# A nanobody against the lipoprotein LptE

Target, the LPS-assembly lipoprotein LptE from Pseudomonadota: MGNLKKSLIIPLCLIAFSCGYQLQDTSSLASKTGSIFIETNDRYSPFYKVLKSTLKSNGIPLSESRSAANTIIVINNDDFRERVITVSSSNYPKEYEINLEVTWSMIHQNESIIENAKYKEAGDYSFDRSQILGKVKESNFIKESLAEQVVEKILLRMNEVS

Starting nanobody: QVQLVESGGRLVQTGGSLRLSCAASGDPKSPFAMGWFRQAPGKEREFVAAIAKIGLSQYYADSVAGRFTISRDNAKNTVALQMNSLKPEDTAIYYCAALDRERGRRGKRYWGQGTQVTVSS

Backbone model:
Amino acid sequence: MGNLKKSLIIPLCLIAFSCGYQLQDTSSLASKTGSIFIETNDRYSPFYKVLKSTLKSNGIPLSESRSAANTIIVINNDDFRERVITVSSSNYPKEYEINLEVTWSMIHQNESIIENAKYKEAGDYSFDRSQILGKVKESNFIKESLAEQVVEKILLRMNEVS
Amino acid sequence: QVQLVESGGRLVQTGGSLRLSCAASGDPKSPFAMGWFRQAPGKEREFVAAIAKIGLSQYYADSVAGRFTISRDNAKNTVALQMNSLKPEDTAIYYCAALDRERGRRGKRYWGQGTQVTVSS
Repeated sequence: MGNLKKSLIIPLCLIAFSCGYQLQDTSSLASKTGSIFIETNDRYSPFYKVLKSTLKSNGIPLSESRSAANTIIVINNDDFRERVITVSSSNYPKEYEINLEVTWSMIHQNESIIENAKYKEAGDYSFDRSQILGKVKESNFIKESLAEQVVEKILLRMNEVS
Repeated sequence: QVQLVESGGRLVQTGGSLRLSCAASGDPKSPFAMGWFRQAPGKEREFVAAIAKIGLSQYYADSVAGRFTISRDNAKNTVALQMNSLKPEDTAIYYCAALDRERGRRGKRYWGQGTQVTVSS
């Protein structure tokens, strides 16, 4: 019993239905890893925060105890390095490069599956004196973006080995 | 490329509240940072607030801290600015801004066309 005015709802539902594909990906990884404990030397690092948030948004339960977790993700090292690439004619910094290198390991059901894997990301940004974000605040956004990219690689790798 | 469309600017009384919204569209990407700037007549454009893609980092100008709250809905690709306890000095054109990654590693900044906020005494 079609109604012409009802046909406009179908395209909108298709857009909402596209969000459903994300649920399949979340369920698949969570069922493979079980609960995850994140082991790190620095729970305040931008990388740890992004990893934790991304695992939660993918429906993966996080354990507060190593002994209670099915999977242990070890952040062996997460290193952000920032350097000036170019300067202006007045010797004021103009472009910056930020590099992220993460060394990580995965233990699943007491078996070391991944040991000291290294993932890297880099990004450039320019200082714009007409904009208020400034080098410090913009660099924080860049660091979060780099962390997100590395976390995506980690999740893909975790899905592959499981 | 990212396109930004602001809405919600209007005339309000001192002490009042107002919510601005900015929708990001274009190639199906989510900018890794979004925010608000403002420009009052005869003054330079100034930073108001910014928020990261995953919402872990939020920043405010000192002049609005405690009165304004930035929020982001990644499903709708929108950012909002809740403005409370408005003062006449908040009168300005408010611009939405986004920072996105384009070809290679270099970030690119996008601007909306602006929405007028006027705070009367």

The site combined a helix running from target Glu138 to Glu152, a neighbouring helix bearing Val50 and Ser53, acidic strands, and a loop with Gln131 to Leu133. Initially the binder's CDR1 and CDR2 gathered around target Phe141, CDR3 ran along the strand at Asp124, and the framework touched the loop. Both chains are numbered sequentially, without an antibody scheme.

All structures and effects on binding here were computed, and none was measured.

## The Phe141 face and the strand edge

F32L+A50P+I51F made the nanobody much less likely to bind, by the model. Binder Phe32 had covered target Phe141, Ile142 and Ser145, while Ala50 rested on Phe141 and Ile51 grazed it. The variant could not be placed reliably. A lost ring, proline in a strand or added bulk could each have been responsible.

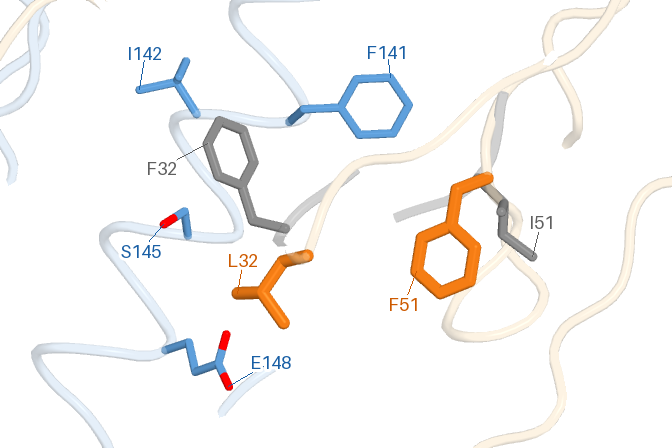
F32L and I51F overlaid on the earlier pose near target Phe141, Ile142 and Ser145, with old side chains gray, new ones orange and the target blue. Each close-up shows one of several predicted models, with close polar atoms joined by dashes; the description keeps to bonds found in a majority of the models.

With R106F in CDR3, predicted binding was also far less likely. The arginine had formed a salt bridge with target Glu95, and no dependable pose remained without it. Since this change came alone, it suggests that an aromatic ring cannot stand in for the charge.

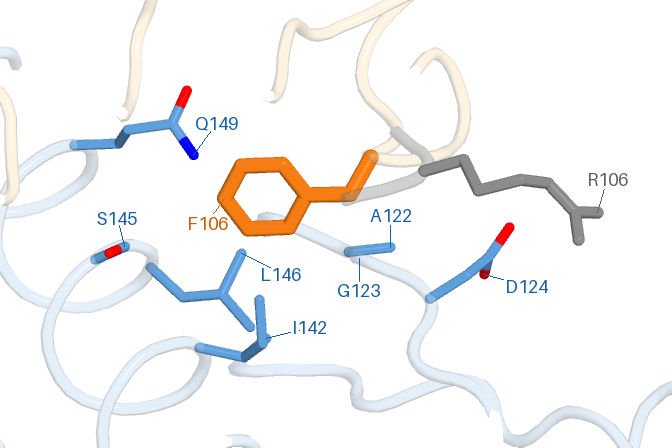
R106F with target Ala122, Gly123, Asp124 and Ile142.

K53R+G107L was more likely to bind, by the model, and became the best design so far. In CDR2, Arg53 kept the lysine's salt bridge to target Glu148. In CDR3, Leu107 kept the glycine's backbone hydrogen bond to target Asp124 and added packing against Gly123, Tyr125 and Ile142. Filling that space plausibly outweighed the CDR2 contacts lost as the pose shifted, though neither change was tested alone.

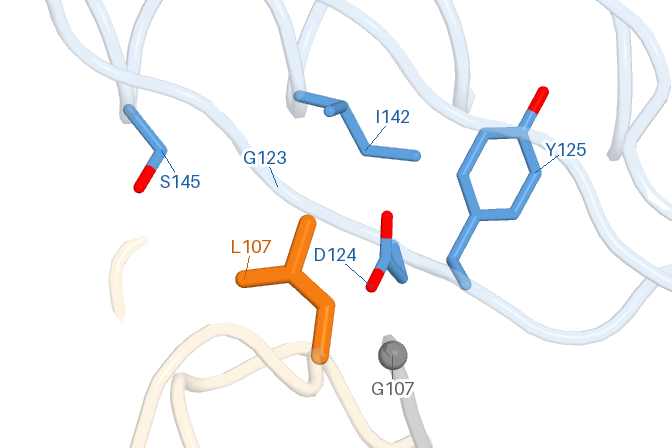
G107L beside target Gly123, Asp124, Tyr125 and Ile142.

## CDR1 and its neighbours

K29G+S30G left the modelled likelihood of binding about the same and was not kept. Binder Lys29 gave up a salt bridge to target Glu152, Ser30 had no lasting contact to lose, and neither glycine found a partner. That bridge was apparently dispensable.

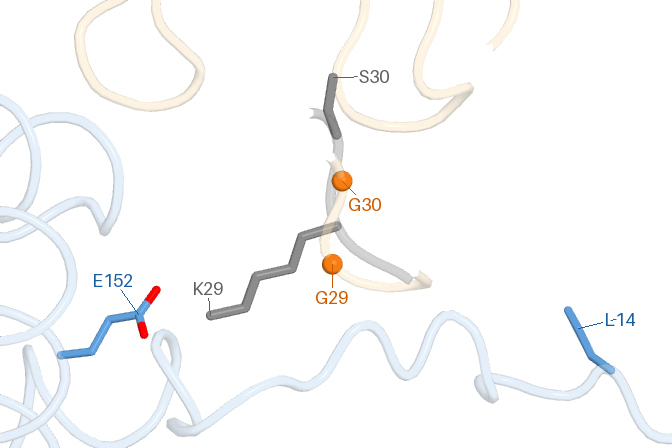
K29G+S30G with target Leu14 and Glu152.

A33F, by the model, made binding less likely. The new CDR1 ring reached target Glu144 as well as Phe141, which the alanine already touched. But the binder moved, pulling its Ala52 off target Phe141 and its Ile54 off Val50. There was probably too little room for a ring.

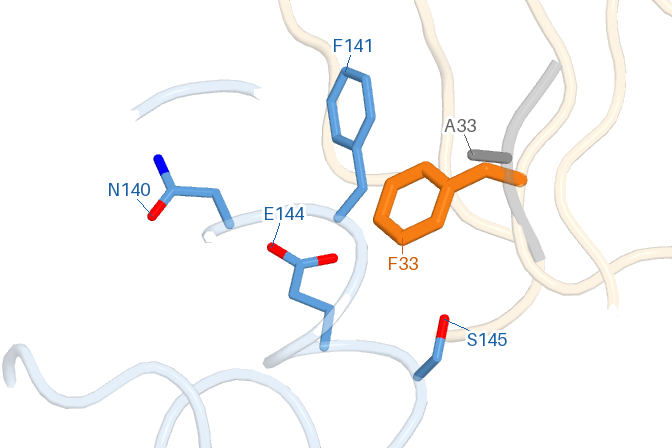
A33F next to target Phe141 and Glu144.

A33I+L99V+R105F came out much less likely to bind in the model, with no trustworthy pose. It enlarged binder residue 33 again, shortened a leucine lying on target Glu138 and Ile142, and removed the arginine bridging target Glu97 and Asp124. Leaving those acids unpaired looked costly, but the effects could not be separated.

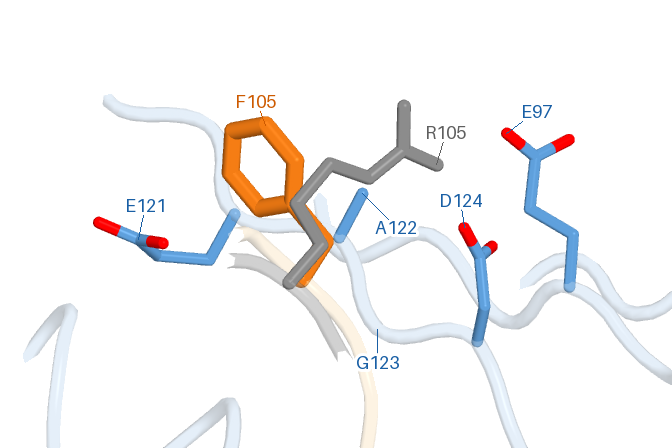
R105F overlaid on the earlier pose near target Glu97 and Asp124.

## CDR2 and the two helices

I54L raised the predicted likelihood of binding and was carried forward. Binder Ile54 had touched target Val50 and Glu148, whereas leucine touched only Glu148. In the shifted pose, however, binder Arg53 packed against Glu148 and Leu56 settled onto target Val50 and Ser53. Moving the side chain's branch away from the backbone may have let the whole loop sit better.

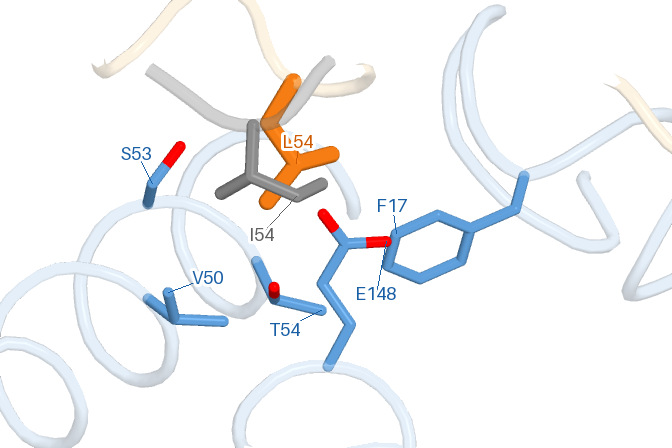
I54L with target Val50, Ser53 and Glu148.

For I51H+R53T, the model made binding far less likely. Binder Thr53 still touched target Glu148 but could not form the arginine's salt bridge, and His51 lost the isoleucine's faint contact with Phe141. The missing charge or a polar residue facing the nanobody's core could explain this. A new bridge from binder Arg101 to target Glu121 did not compensate.

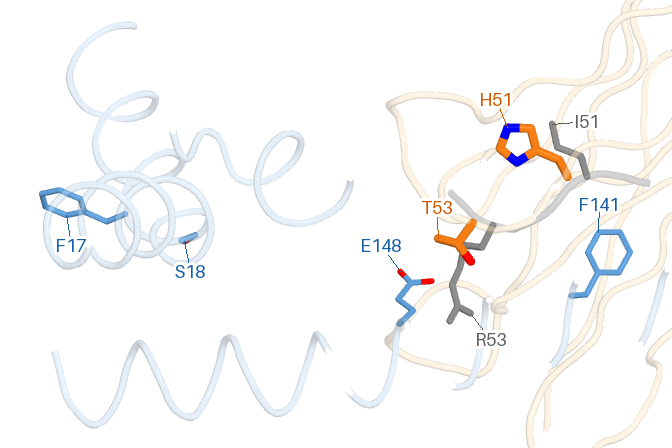
I51H+R53T with target Phe141 and Glu148.

G55S+L99I was more likely to bind, by the model, and became the best design so far. Where glycine had made no stable contact, binder Ser55 packed on target Ser53 and hydrogen-bonded to Glu148 through both backbone and side chain. In CDR3, Ile99 kept target Ile142 but released Glu138. The pose shifted, bringing framework Phe37 onto target Leu133 and Phe47 onto Phe141, while binder Ala33 and Ala52 left Phe141. The serine's bonds are an attractive explanation, though it shares the credit with Ile99.

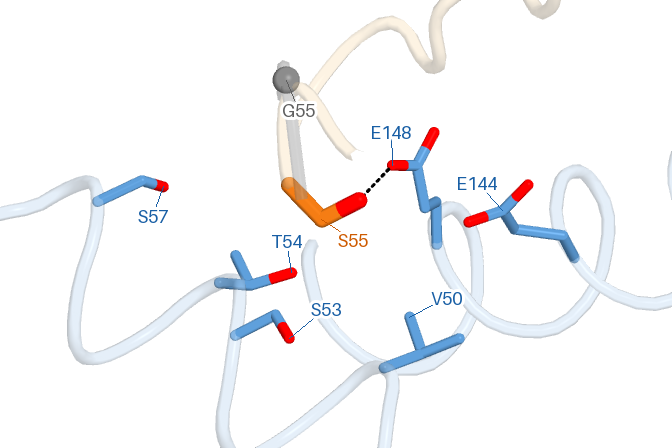
G55S near target Ser53 and Glu148, with the old binder overlaid on the new pose.

S55Y+S57I left the binder much less likely to bind, as modelled, and its placement uncertain. Tyrosine was probably too large for the serine's niche between target Ser53 and Glu148. Binder Ser57 had only brushed target Ser53 and Glu144, and the isoleucine's own effect was unresolved.

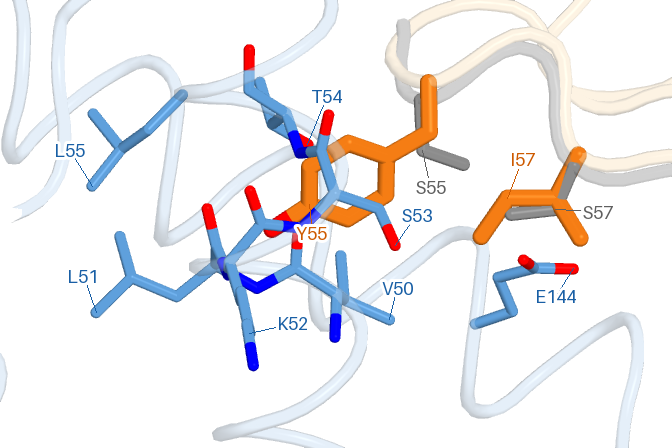
S55Y+S57I overlaid on the earlier pose by target Val50, Ser53 and Glu144.

## CDR2 and CDR3 along the acidic surface

After L54D+R101H, binding was far less likely by the model, which found no convincing pose. Binder Leu54 had packed on target Glu148 and Glu152, where aspartate would presumably be repelled. Binder Arg101 had bridged target Glu121 and hydrogen-bonded to Gln149 and the Ala122 backbone, a network that a shorter, mostly neutral histidine would struggle to keep.

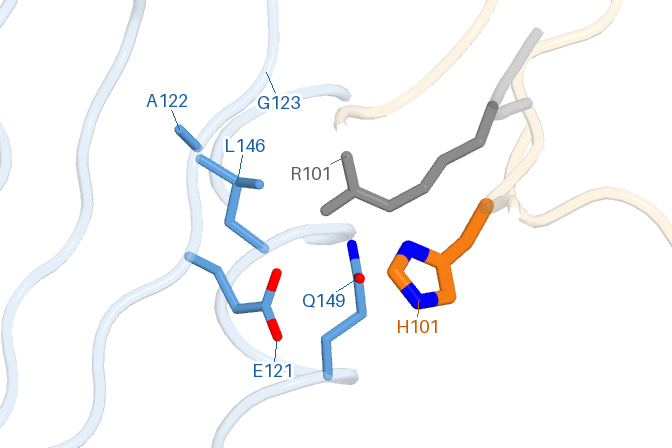
R101H with target Glu121, Ala122 and Gln149.

L54N+L107M lowered the predicted likelihood of binding. Binder Asn54 added a side-chain hydrogen bond to target Glu148 but lost the leucine's contacts with target Glu152 and Ser57. Met107 kept the backbone bond to target Asp124 yet no longer reached Tyr125. Leucine's shape may have suited either position better.

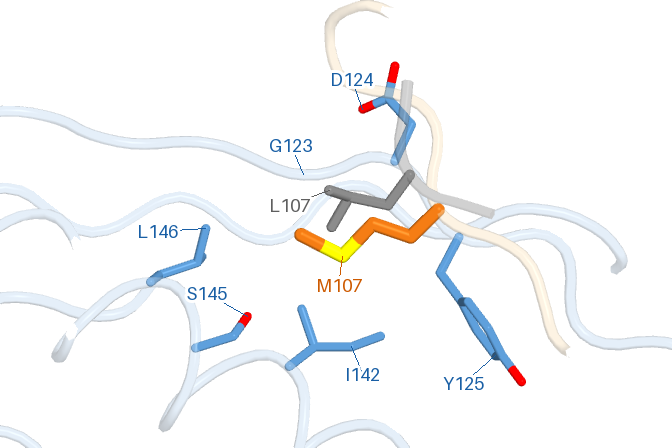
L107M among target Gly123, Asp124, Tyr125 and Ile142.

L107S+K108V was much less likely to bind, by the model, and had no reliable pose. Serine would give up most of binder Leu107's packing on target Gly123, Tyr125 and Ile142. Binder Lys108 had no persistent partner, so the lost leucine is the likelier cause, although valine might have disturbed the loop.

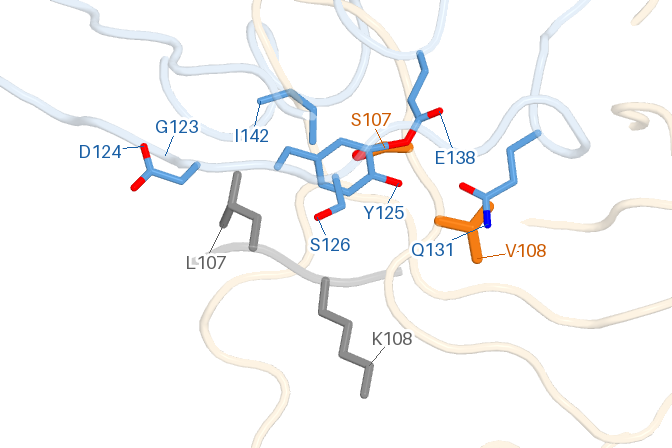
L107S+K108V overlaid on the earlier pose near target Asp124, Tyr125 and Ile142.

R101L+R105G also made modelled binding far less likely. Binder Leu101 merely packed on target Gln149, and Gly105 made a backbone bond to Ala122 instead of Asp124. The salt bridges to target Glu97, Glu121 and Asp124 were all gone, suggesting that this surface needed positive charge.

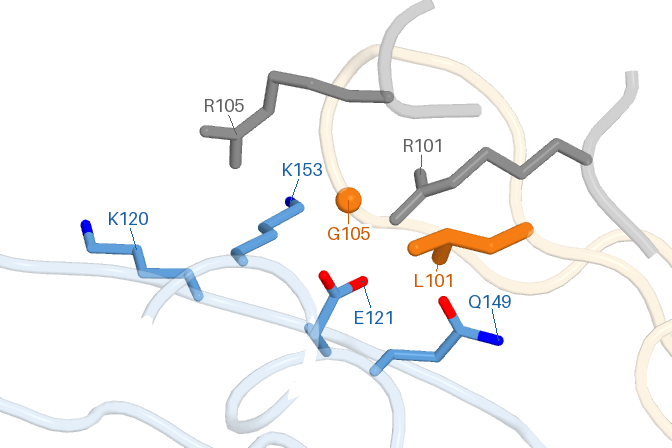
R101L+R105G near target Glu121 and Gln149, with the old binder overlaid on the new pose.

## Around the CDR2 turn

L56G produced a design much less likely to bind, by the model. Binder Leu56 had only skimmed target Glu148 and glycine made no lasting contact, so local contacts do not explain the size of the drop. A more flexible turn may have contributed, as the binder shifted and its framework lost target Leu133 and Phe141.

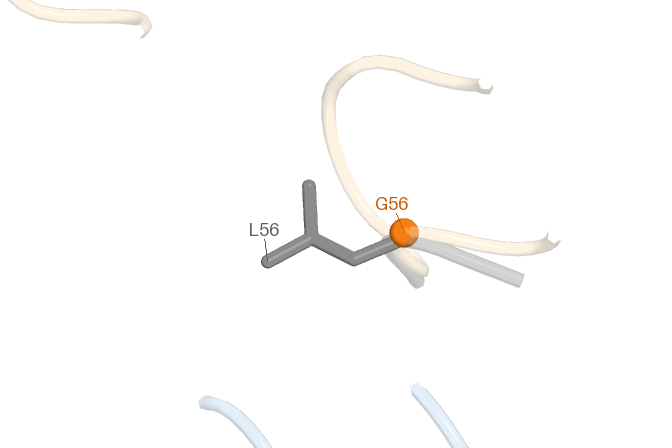
L56G, with no target residue close enough to be drawn.

P28S+A52F+S57L was more likely to bind, by the model, and was kept. Binder residue 28, in CDR1, had no steady contact before or after. Phe52 extended the alanine's contact with target Glu144 to Phe141 and Glu148. Leu57 turned a marginal contact into packing on target Lys49, Val50 and Ser53. Binder Tyr59 gained a hydrogen bond to target Lys49, while Arg109 lost one to Gln131. Fuller coverage of both helices probably helped, though no change was isolated.

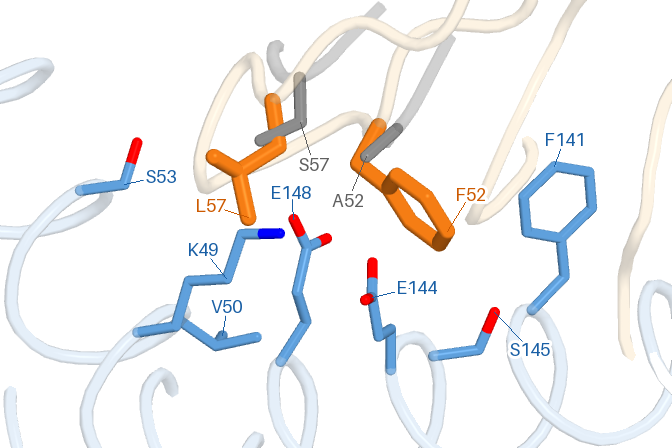
A52F and S57L against target Lys49, Val50, Ser53, Phe141, Glu144 and Glu148.

## The assembled interface

That variant was the best overall, carrying P28S+A52F+K53R+I54L+G55S+S57L+L99I+G107L. Its interface was confidently predicted, and by the model it was far more likely to bind than the starting nanobody.

Final sequence: QVQLVESGGRLVQTGGSLRLSCAASGDSKSPFAMGWFRQAPGKEREFVAAIFRLSLLQYYADSVAGRFTISRDNAKNTVALQMNSLKPEDTAIYYCAAIDRERGRRLKRYWGQGTQVTVSS

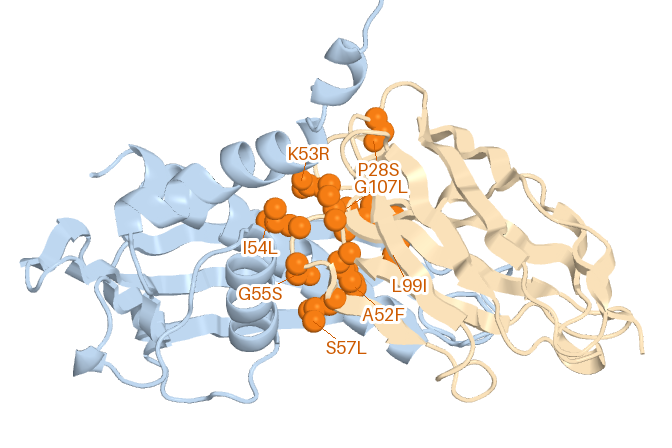
The final complex, with the target pale blue, the binder pale orange and side chains that differ from the start as orange spheres.

The predictions favor a hydrophobic centre with arginines around it. Target Phe141 and Ile142 were covered by binder Phe47, Ala50, Phe52, Tyr59, Ile99 and Leu107, the last also pairing its backbone with target Asp124. In CDR2, they favor leucines at 54, 56 and 57, with a small hydrogen-bonding residue at 55 facing target Glu148.

The target's acids suited long, positive side chains: binder Arg101 for Glu121, Arg105 for Glu97 and Asp124, Arg106 for Glu95, Arg109 for Glu138, and Arg53, in the final pose, for Glu152.

Single changes argue against phenylalanine at binder position 33 or 106 and glycine at 56. Less certainly, because the changes came in groups, the predictions also discourage removing the charge at 53, 101 or 105, putting a polar residue at 54, enlarging 55 or shrinking 107.